Nanobody variants against Clostridium FlgN

Target, the flagellar biosynthesis protein FlgN from Clostridium (possibly one domain of it): MINELIKLIQSQEEELQRLLELLETQYKMIMSKDVFGLEGLVDKINECGKKIAKQEIERRNLTGEQNIKEIIYNSNNDKLKELYGKIQTTLNNTIMKKETNDMLLKQQIVFNNKMLEIINPRREMKTYNSYGNLSR

Starting nanobody (VHH): QLQLVESGGGLVQPGGSLRLSCAASGFIFFLNFMAWVRQPHGKGLEYIATITDASDETYYSDSVKGRFTISRDNAKNTLYLQMNSLKPEDTAMYYCARLLAPSFDDIEYKGQGTQVTVSS

Co-folded model of the target and the binder:
Amino acid sequence: MINELIKLIQSQEEELQRLLELLETQYKMIMSKDVFGLEGLVDKINECGKKIAKQEIERRNLTGEQNIKEIIYNSNNDKLKELYGKIQTTLNNTIMKKETNDMLLKQQIVFNNKMLEIINPRREMKTYNSYGNLSR
Amino acid sequence: QLQLVESGGGLVQPGGSLRLSCAASGFIFFLNFMAWVRQPHGKGLEYIATITDASDETYYSDSVKGRFTISRDNAKNTLYLQMNSLKPEDTAMYYCARLLAPSFDDIEYKGQGTQVTVSS
Repeated sequence: MINELIKLIQSQEEELQRLLELLETQYKMIMSKDVFGLEGLVDKINECGKKIAKQEIERRNLTGEQNIKEIIYNSNNDKLKELYGKIQTTLNNTIMKKETNDMLLKQQIVFNNKMLEIINPRREMKTYNSYGNLSR
Repeated sequence: QLQLVESGGGLVQPGGSLRLSCAASGFIFFLNFMAWVRQPHGKGLEYIATITDASDETYYSDSVKGRFTISRDNAKNTLYLQMNSLKPEDTAMYYCARLLAPSFDDIEYKGQGTQVTVSS
């Protein structure tokens, strides 16, 4: 289990780093109002998110109901401790960037209905008025 | 500020059903993947169900697959968990969460949760 857990968390860290890079790119495109660049990122961010979701389920299936902090402590494994610290840092950075980007996009949706069409999930959300800007 | 308010928990007998709800505010709900997580007393978090922003894909842990159904209503900013065939092992505090990244027993996107207790 410990070696499998290390492999899973390494994979999660790699995908989380990739998500952070995509969000950093998204930030730049928001600030430059690069509408075509933003459209090109939608699928990449979505697919990265799906992979992270699958990895989280896999890791939790491996650990079951066990507390991961207890697993790390009881294992006395230096690699696992190091990896846990690294992914926590990446996680905090990713959360901060995601929240920043979502706030900026919310502002642009209020001022520009075209931005809503670009960032809206491709699977049929255009018929709901989530923000009162679209009466579809 | 980001808020997630869970409701619908309670005491139920084995084999029973419950439906949990989560009201979301403070972020763009339809741009975010969402998850239900649970924490049995004194144990770590278990991500049990995940749903994409448009509901086009769902994922379940092996412990709940076939018994629980995650859904969302993006017009109401609400996430749901239908729980059928409940077992004593399902006893836990249940939280909804915005799925940005792995959660390692830190509950930074959750409200107080809603308690589900399955007991004879």

Numbering is sequential along each chain and follows no antibody scheme. The site is mostly helical. It combines nonpolar target residues (L16, L91, I95) with charged ones (K50, R60, K98, E99), and extends from L116 into a loop at N120 to R122. The binder's CDR3 lies against the helices, while CDR1 and CDR2 also reach that loop. All structures are predicted, and each mutation's effect on binding is judged computationally, not measured. Every round modifies the best design so far, called the reference, and is compared with it.

Round 1. L31I ranks lower than the starting design. Binder L31 rests against target I119, but the variant cannot be placed reliably on FlgN. Isoleucine keeps the size and moves the branch nearer the backbone, which may fit poorly in this version of CDR1.

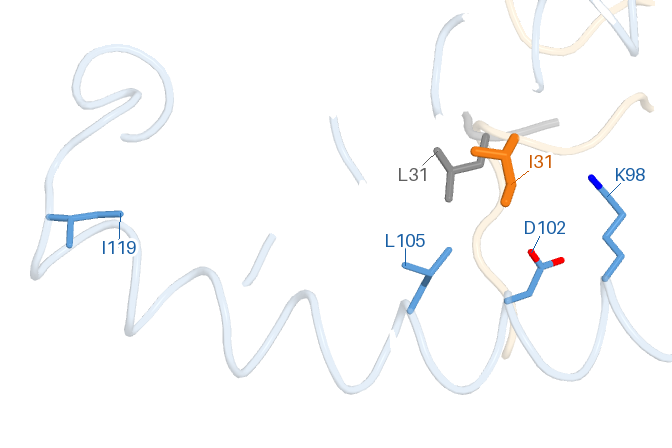
Binder L31I near target K98, D102, L105 and I119, with the old side chain gray, the new one orange and target residues blue. Dashes in these pictures mark polar contacts in a single prediction; only those that persist from model to model count as bonds in the text.

Round 2. D53Y/L100V is disfavored by the calculation. Binder D53 hydrogen-bonds to target N46 and touches P121, while binder L100 lies against target I95 and K98. The variant's position is uncertain. Either enlarging the small polar residue or shortening the leucine could be responsible.

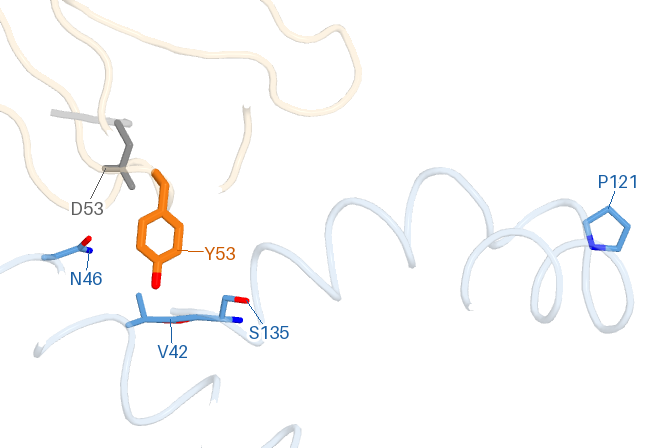
D53Y with target V42, N46 and P121.

Round 3. With F33W, computed binding goes down. Binder F33 covers target N46, G49 and K50, where glycine lets a ring approach the helix closely. The larger indole may not fit there, though no dependable model shows its contacts.

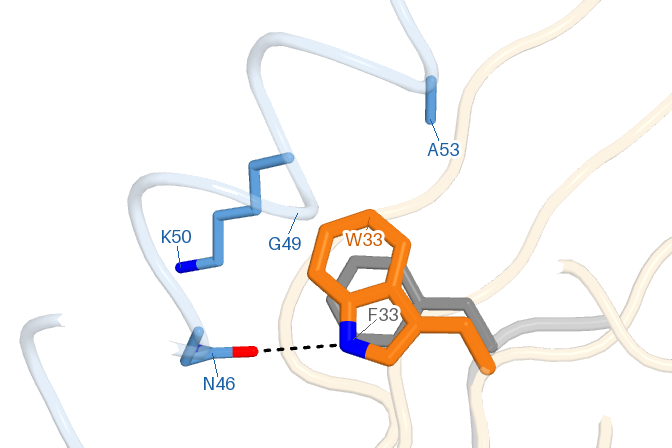
F33W beside target N46, G49, K50 and A53.

Round 4. I28V/Y59K is predicted to weaken binding. Binder I28 touches target K106, and binder Y59 spreads over target A53, K54 and I57. The variant has no clear placement. Valine offers less surface, and lysine replaces a ring with positive charge near target K54, but these effects are not separated.

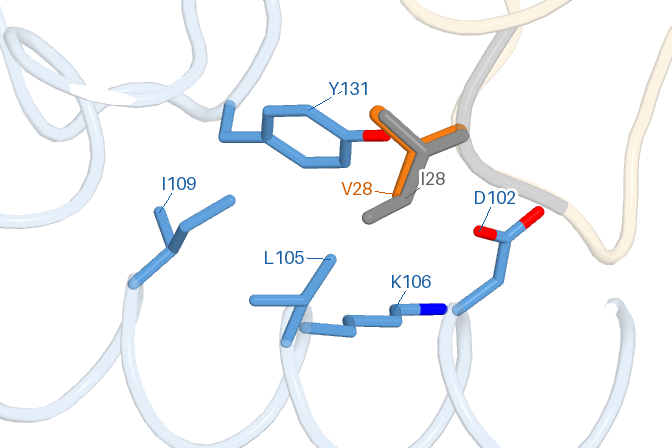
I28V overlaid on the reference pose, with target L105, K106 and I109.

Round 5. P102N ranks lower. Binder P102 contacts target Q12 and L16, whereas the asparagine's partners are unresolved. Proline supplies both a nonpolar ring and a backbone restraint, and CDR3 may miss either.

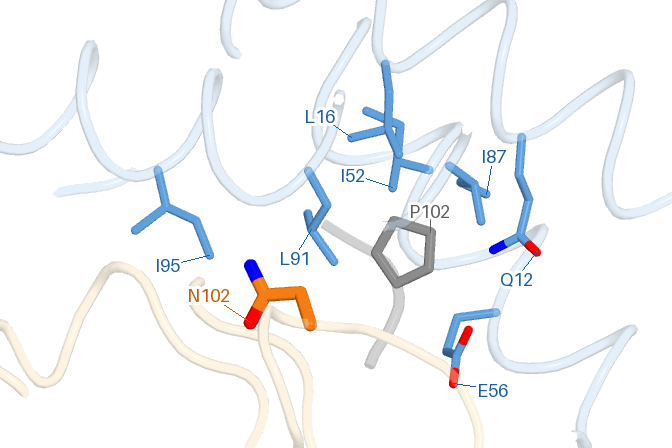
P102N among target Q12, L16, I52 and E56.

Round 6. A101D is disfavored by the calculation, so the starting design remains the reference. Binder A101 faces target L16 and L91. No reliable complex emerges with aspartate, plausibly because a carboxylate among leucines gives up water without gaining a polar partner.

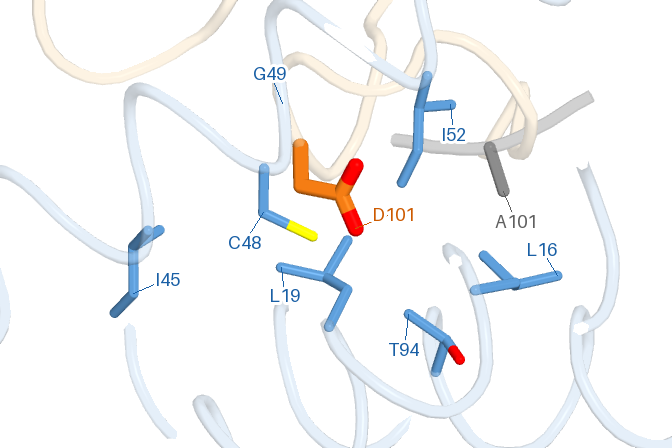
A101D overlaid on the reference pose, with target L16, L19, I52 and T94.

Round 7. F30I ranks higher and becomes the reference. Binder F30 touches target L116, N120 and P121, while I30 keeps only L116 in this model. Binder L99 also loses its contact with target A53. These losses do not explain the gain.

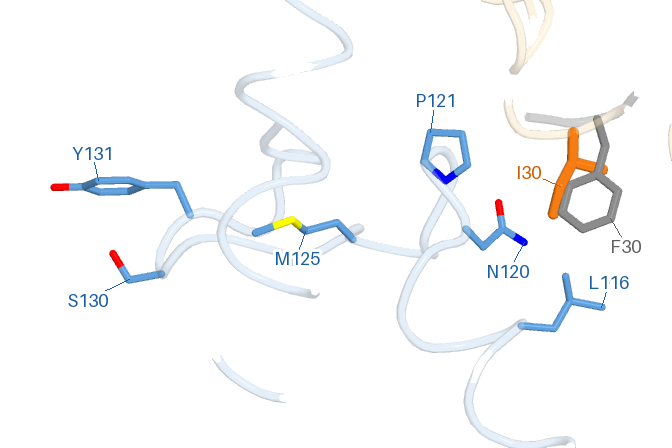
F30I beside target L116, N120 and P121.

Round 8. D105I sends computed binding sharply down. In the reference, binder D105 lies against target K69 and forms a salt bridge with it. Isoleucine cannot pair with that charge, a likely cost, although the variant's arrangement is uncertain.

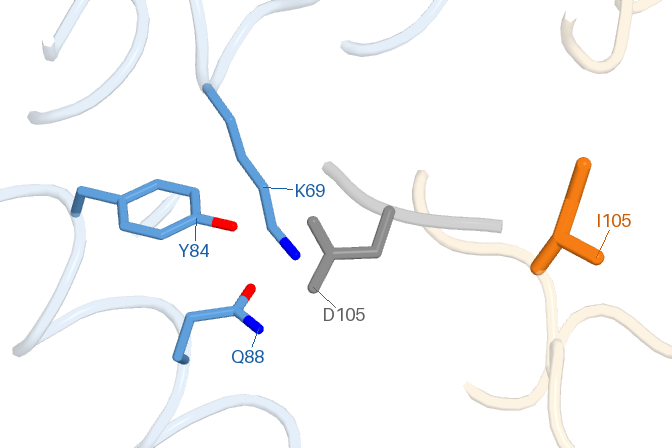
D105I overlaid on the reference pose, with target K69, Y84 and Q88.

Round 9. L31I/A54S ranks far lower. Binder L31 contacts target I119 and makes a backbone hydrogen bond to target K98, while binder A54 touches target R122. The variant cannot be positioned with confidence, and this round alone cannot distinguish the altered branching from the added hydroxyl.

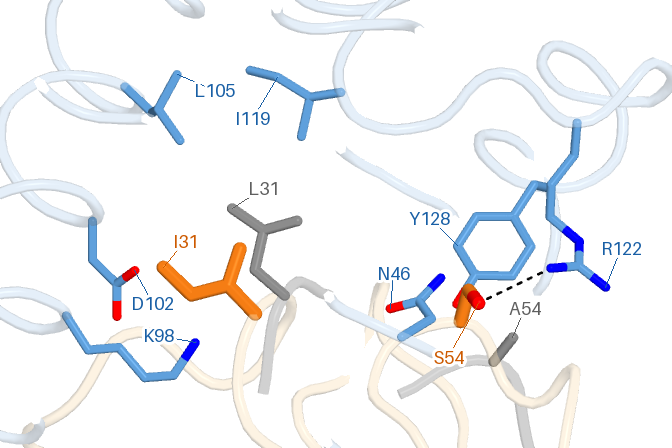
L31I/A54S with target K98, I119 and R122.

Round 10. D105P is strongly disfavored by the calculation. Proline removes the charge that pairs with target K69 and also constrains the binder backbone. Its contacts are unresolved, but the lost carboxylate is a plausible cause shared with round 8.

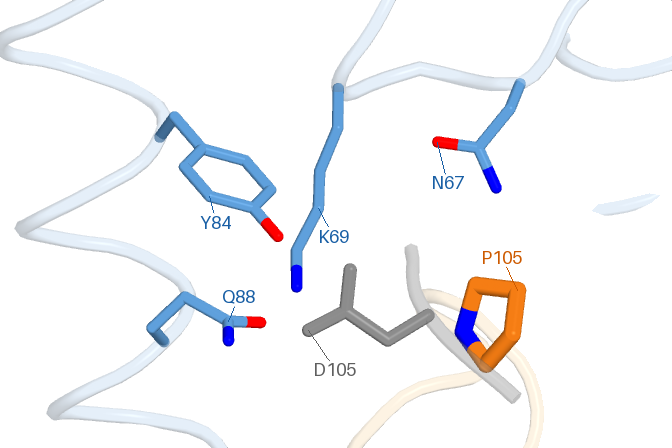
D105P near target N67, K69, Y84 and Q88.

Round 11. A54G is predicted to weaken binding greatly. Glycine removes the binder methyl group next to target R122, and no trustworthy placement results. Lost packing or a more flexible CDR2 could account for this.

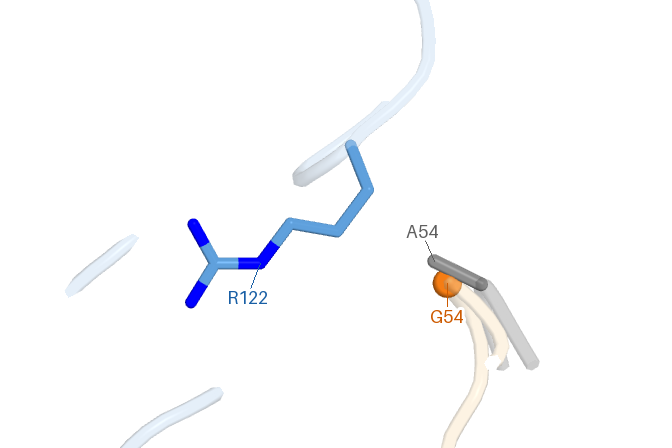
A54G beside target R122.

Round 12. L31I, now alone on the F30I background, ranks higher and is carried forward. Binder I31 keeps the contact with target I119 but loses the backbone hydrogen bond to K98, while binder I28 exchanges target D102 for the nonpolar I109. The contrast with round 1 suggests that neighboring CDR1 residues influence each other's fit. The contrast with round 9 points to A54S as the damaging mutation in that pair.

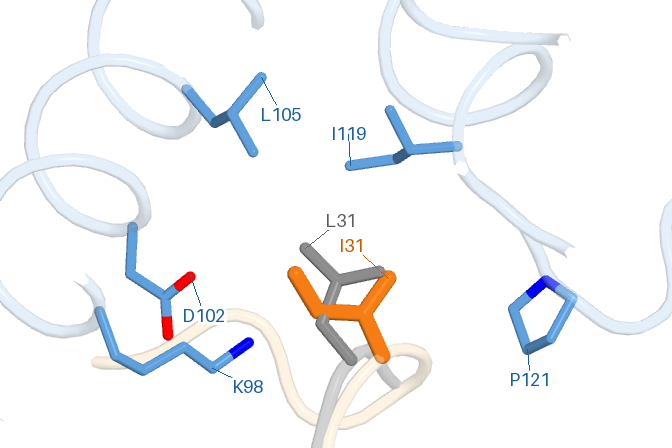
L31I with target K98, D102, I119 and P121.

Round 13. With D53W, computed binding falls steeply. Binder D53 hydrogen-bonds to target N46 and touches P121, while the tryptophan variant has no settled position. Together with round 2, this suggests that a bulky aromatic is a poor substitute for the small hydrogen-bond acceptor.

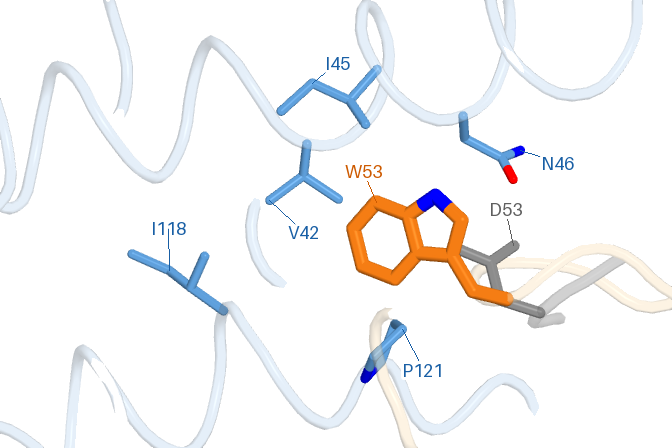
D53W among target V42, I45, N46 and P121.

Round 14. I30R ranks far lower. In the current reference, binder I30 contacts target L116 and N120. A long, charged side chain probably suits the leucine surface poorly, but the model is too uncertain to show where the arginine goes.

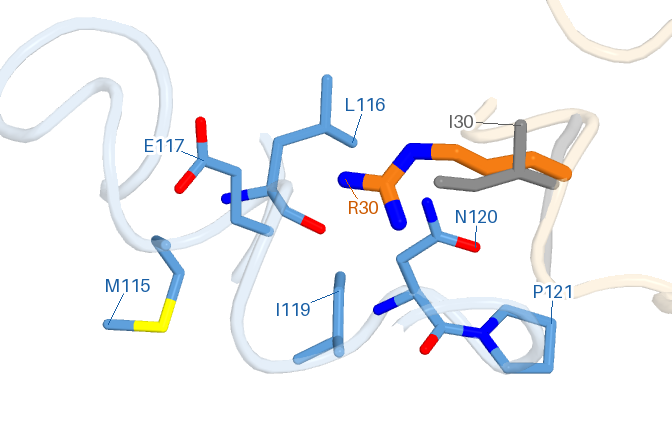
I30R overlaid on the reference pose, with target L116, N120 and P121.

Round 15. I30F/A101V is predicted to strengthen binding greatly, and both mutations enter the reference. The restored binder F30 adds target I119 and P121 to the L116 and N120 contacts of I30. Where binder A101 only grazes target L16 and L91, V101 nestles against L19, L91, T94 and I95. Nearby, binder P102 leaves target L16 for G49 and A53. Binder S103 loses its backbone hydrogen bonds to target R59 and R60, and binder F104 gains one to R60. Fuller nonpolar packing at both sites is a reasonable explanation, though neither mutation is tested alone on this background.

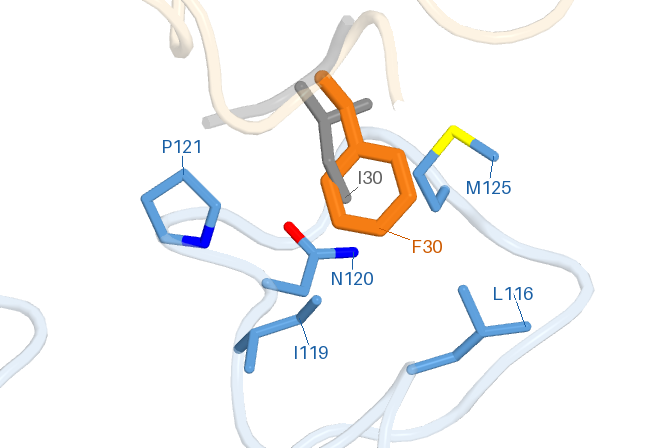
I30F with target L116, I119, N120 and P121.

Round 16. F30Y is heavily disfavored by the calculation. The ring of binder F30 sits against target L116, I119, N120 and P121, and the variant yields no convincing complex. The added hydroxyl may crowd this patch or lack a hydrogen-bond partner.

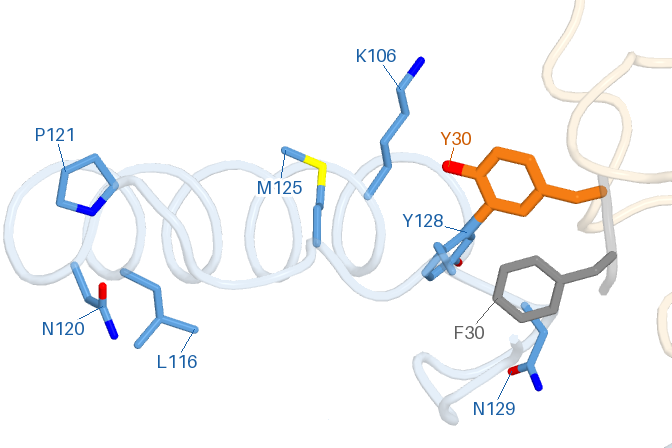
F30Y near target L116, N120, P121 and M125.

Round 17. Y59Q ranks far lower. Binder Y59 covers target A53, K54 and I57, whereas Q59 only brushes I57, and the nanobody shifts. Binder D53 and A54 lose target P121, and binder E57 loses its salt bridge to target K54, although binder F104 gains target I87. The broad ring appears to help seat the neighboring CDR2.

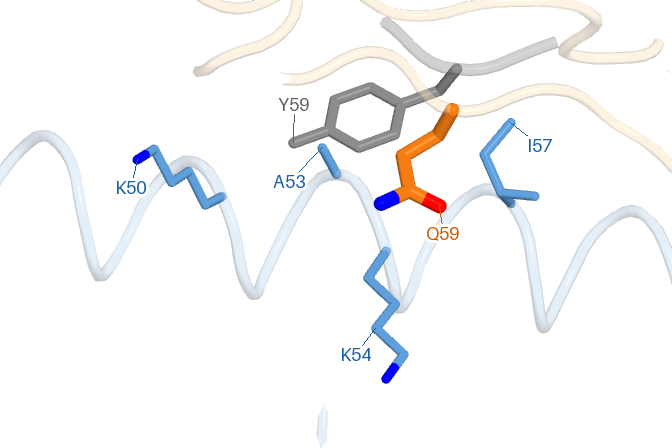
Y59Q beside target K50, A53, K54 and I57.

Round 18. With R98N/F104L, computed binding drops sharply, and the reference stands. Binder R98 forms a salt bridge with target E99, while binder F104 contacts target E56 and makes a backbone hydrogen bond to R60. The variant's geometry is unresolved, so the lost charge, the lost ring or both may matter.

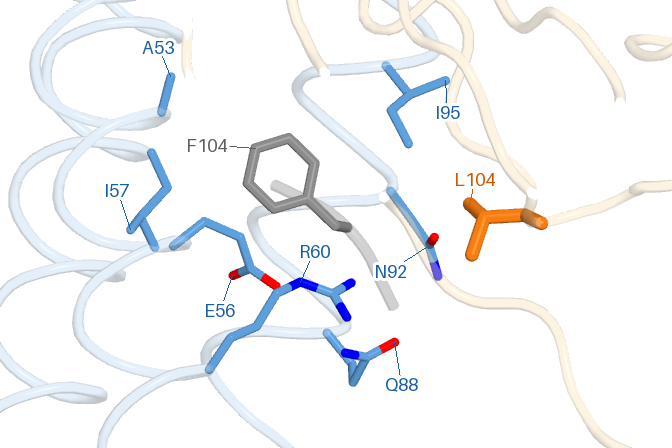
F104L overlaid on the reference pose, with target E56, I57 and R60.

The highest-ranked design is the variant from round 15: QLQLVESGGGLVQPGGSLRLSCAASGFIFFINFMAWVRQPHGKGLEYIATITDASDETYYSDSVKGRFTISRDNAKNTLYLQMNSLKPEDTAMYYCARLLVPSFDDIEYKGQGTQVTVSS

It differs from the start by L31I/A101V, since position 30 returns to phenylalanine. It ranks far above the start, and its interface is predicted with moderate confidence.

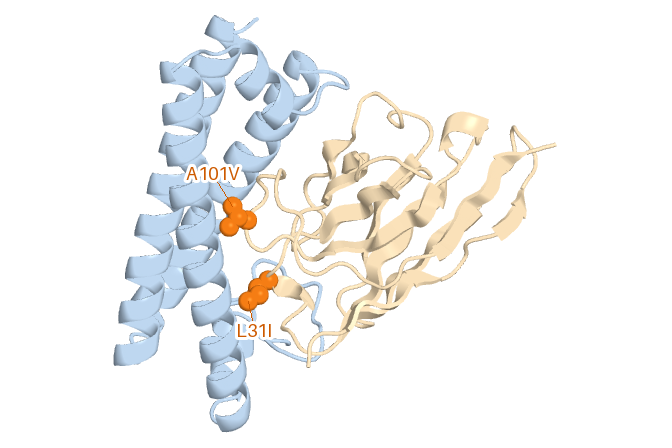
The final complex, with FlgN pale blue, the nanobody pale orange and the L31I/A101V side chains as orange spheres.

For this target, the predictions favor closely fitted nonpolar side chains in two regions. In CDR3, binder V101 meets target L19, L91, T94 and I95, with binder P102 alongside. In CDR1, binder F30 and I31 cover target L116 and I119 to P121. Preferences at positions 30 and 31 appear to depend on the surrounding sequence, so they are best judged together with position 101. Along the target helix bearing G49 to I57, the calculations favor the rings of binder F33 and Y59, supported by a small hydrogen-bond acceptor at binder position 53 and alanine at 54.

The favored design also matches charges: binder D56, E57, R98 and D105 pair with target K50, K54, E99 and R59, respectively. Of these, only D105 is mutated alone, and on a background where its partner is target K69. On the binder, the predictions argue against arginine or tyrosine at 30, aspartate at 101, asparagine at 102, extra bulk at 33 or 53, glycine or serine at 54, and removal of the ring at 59 or the carboxylate at 105.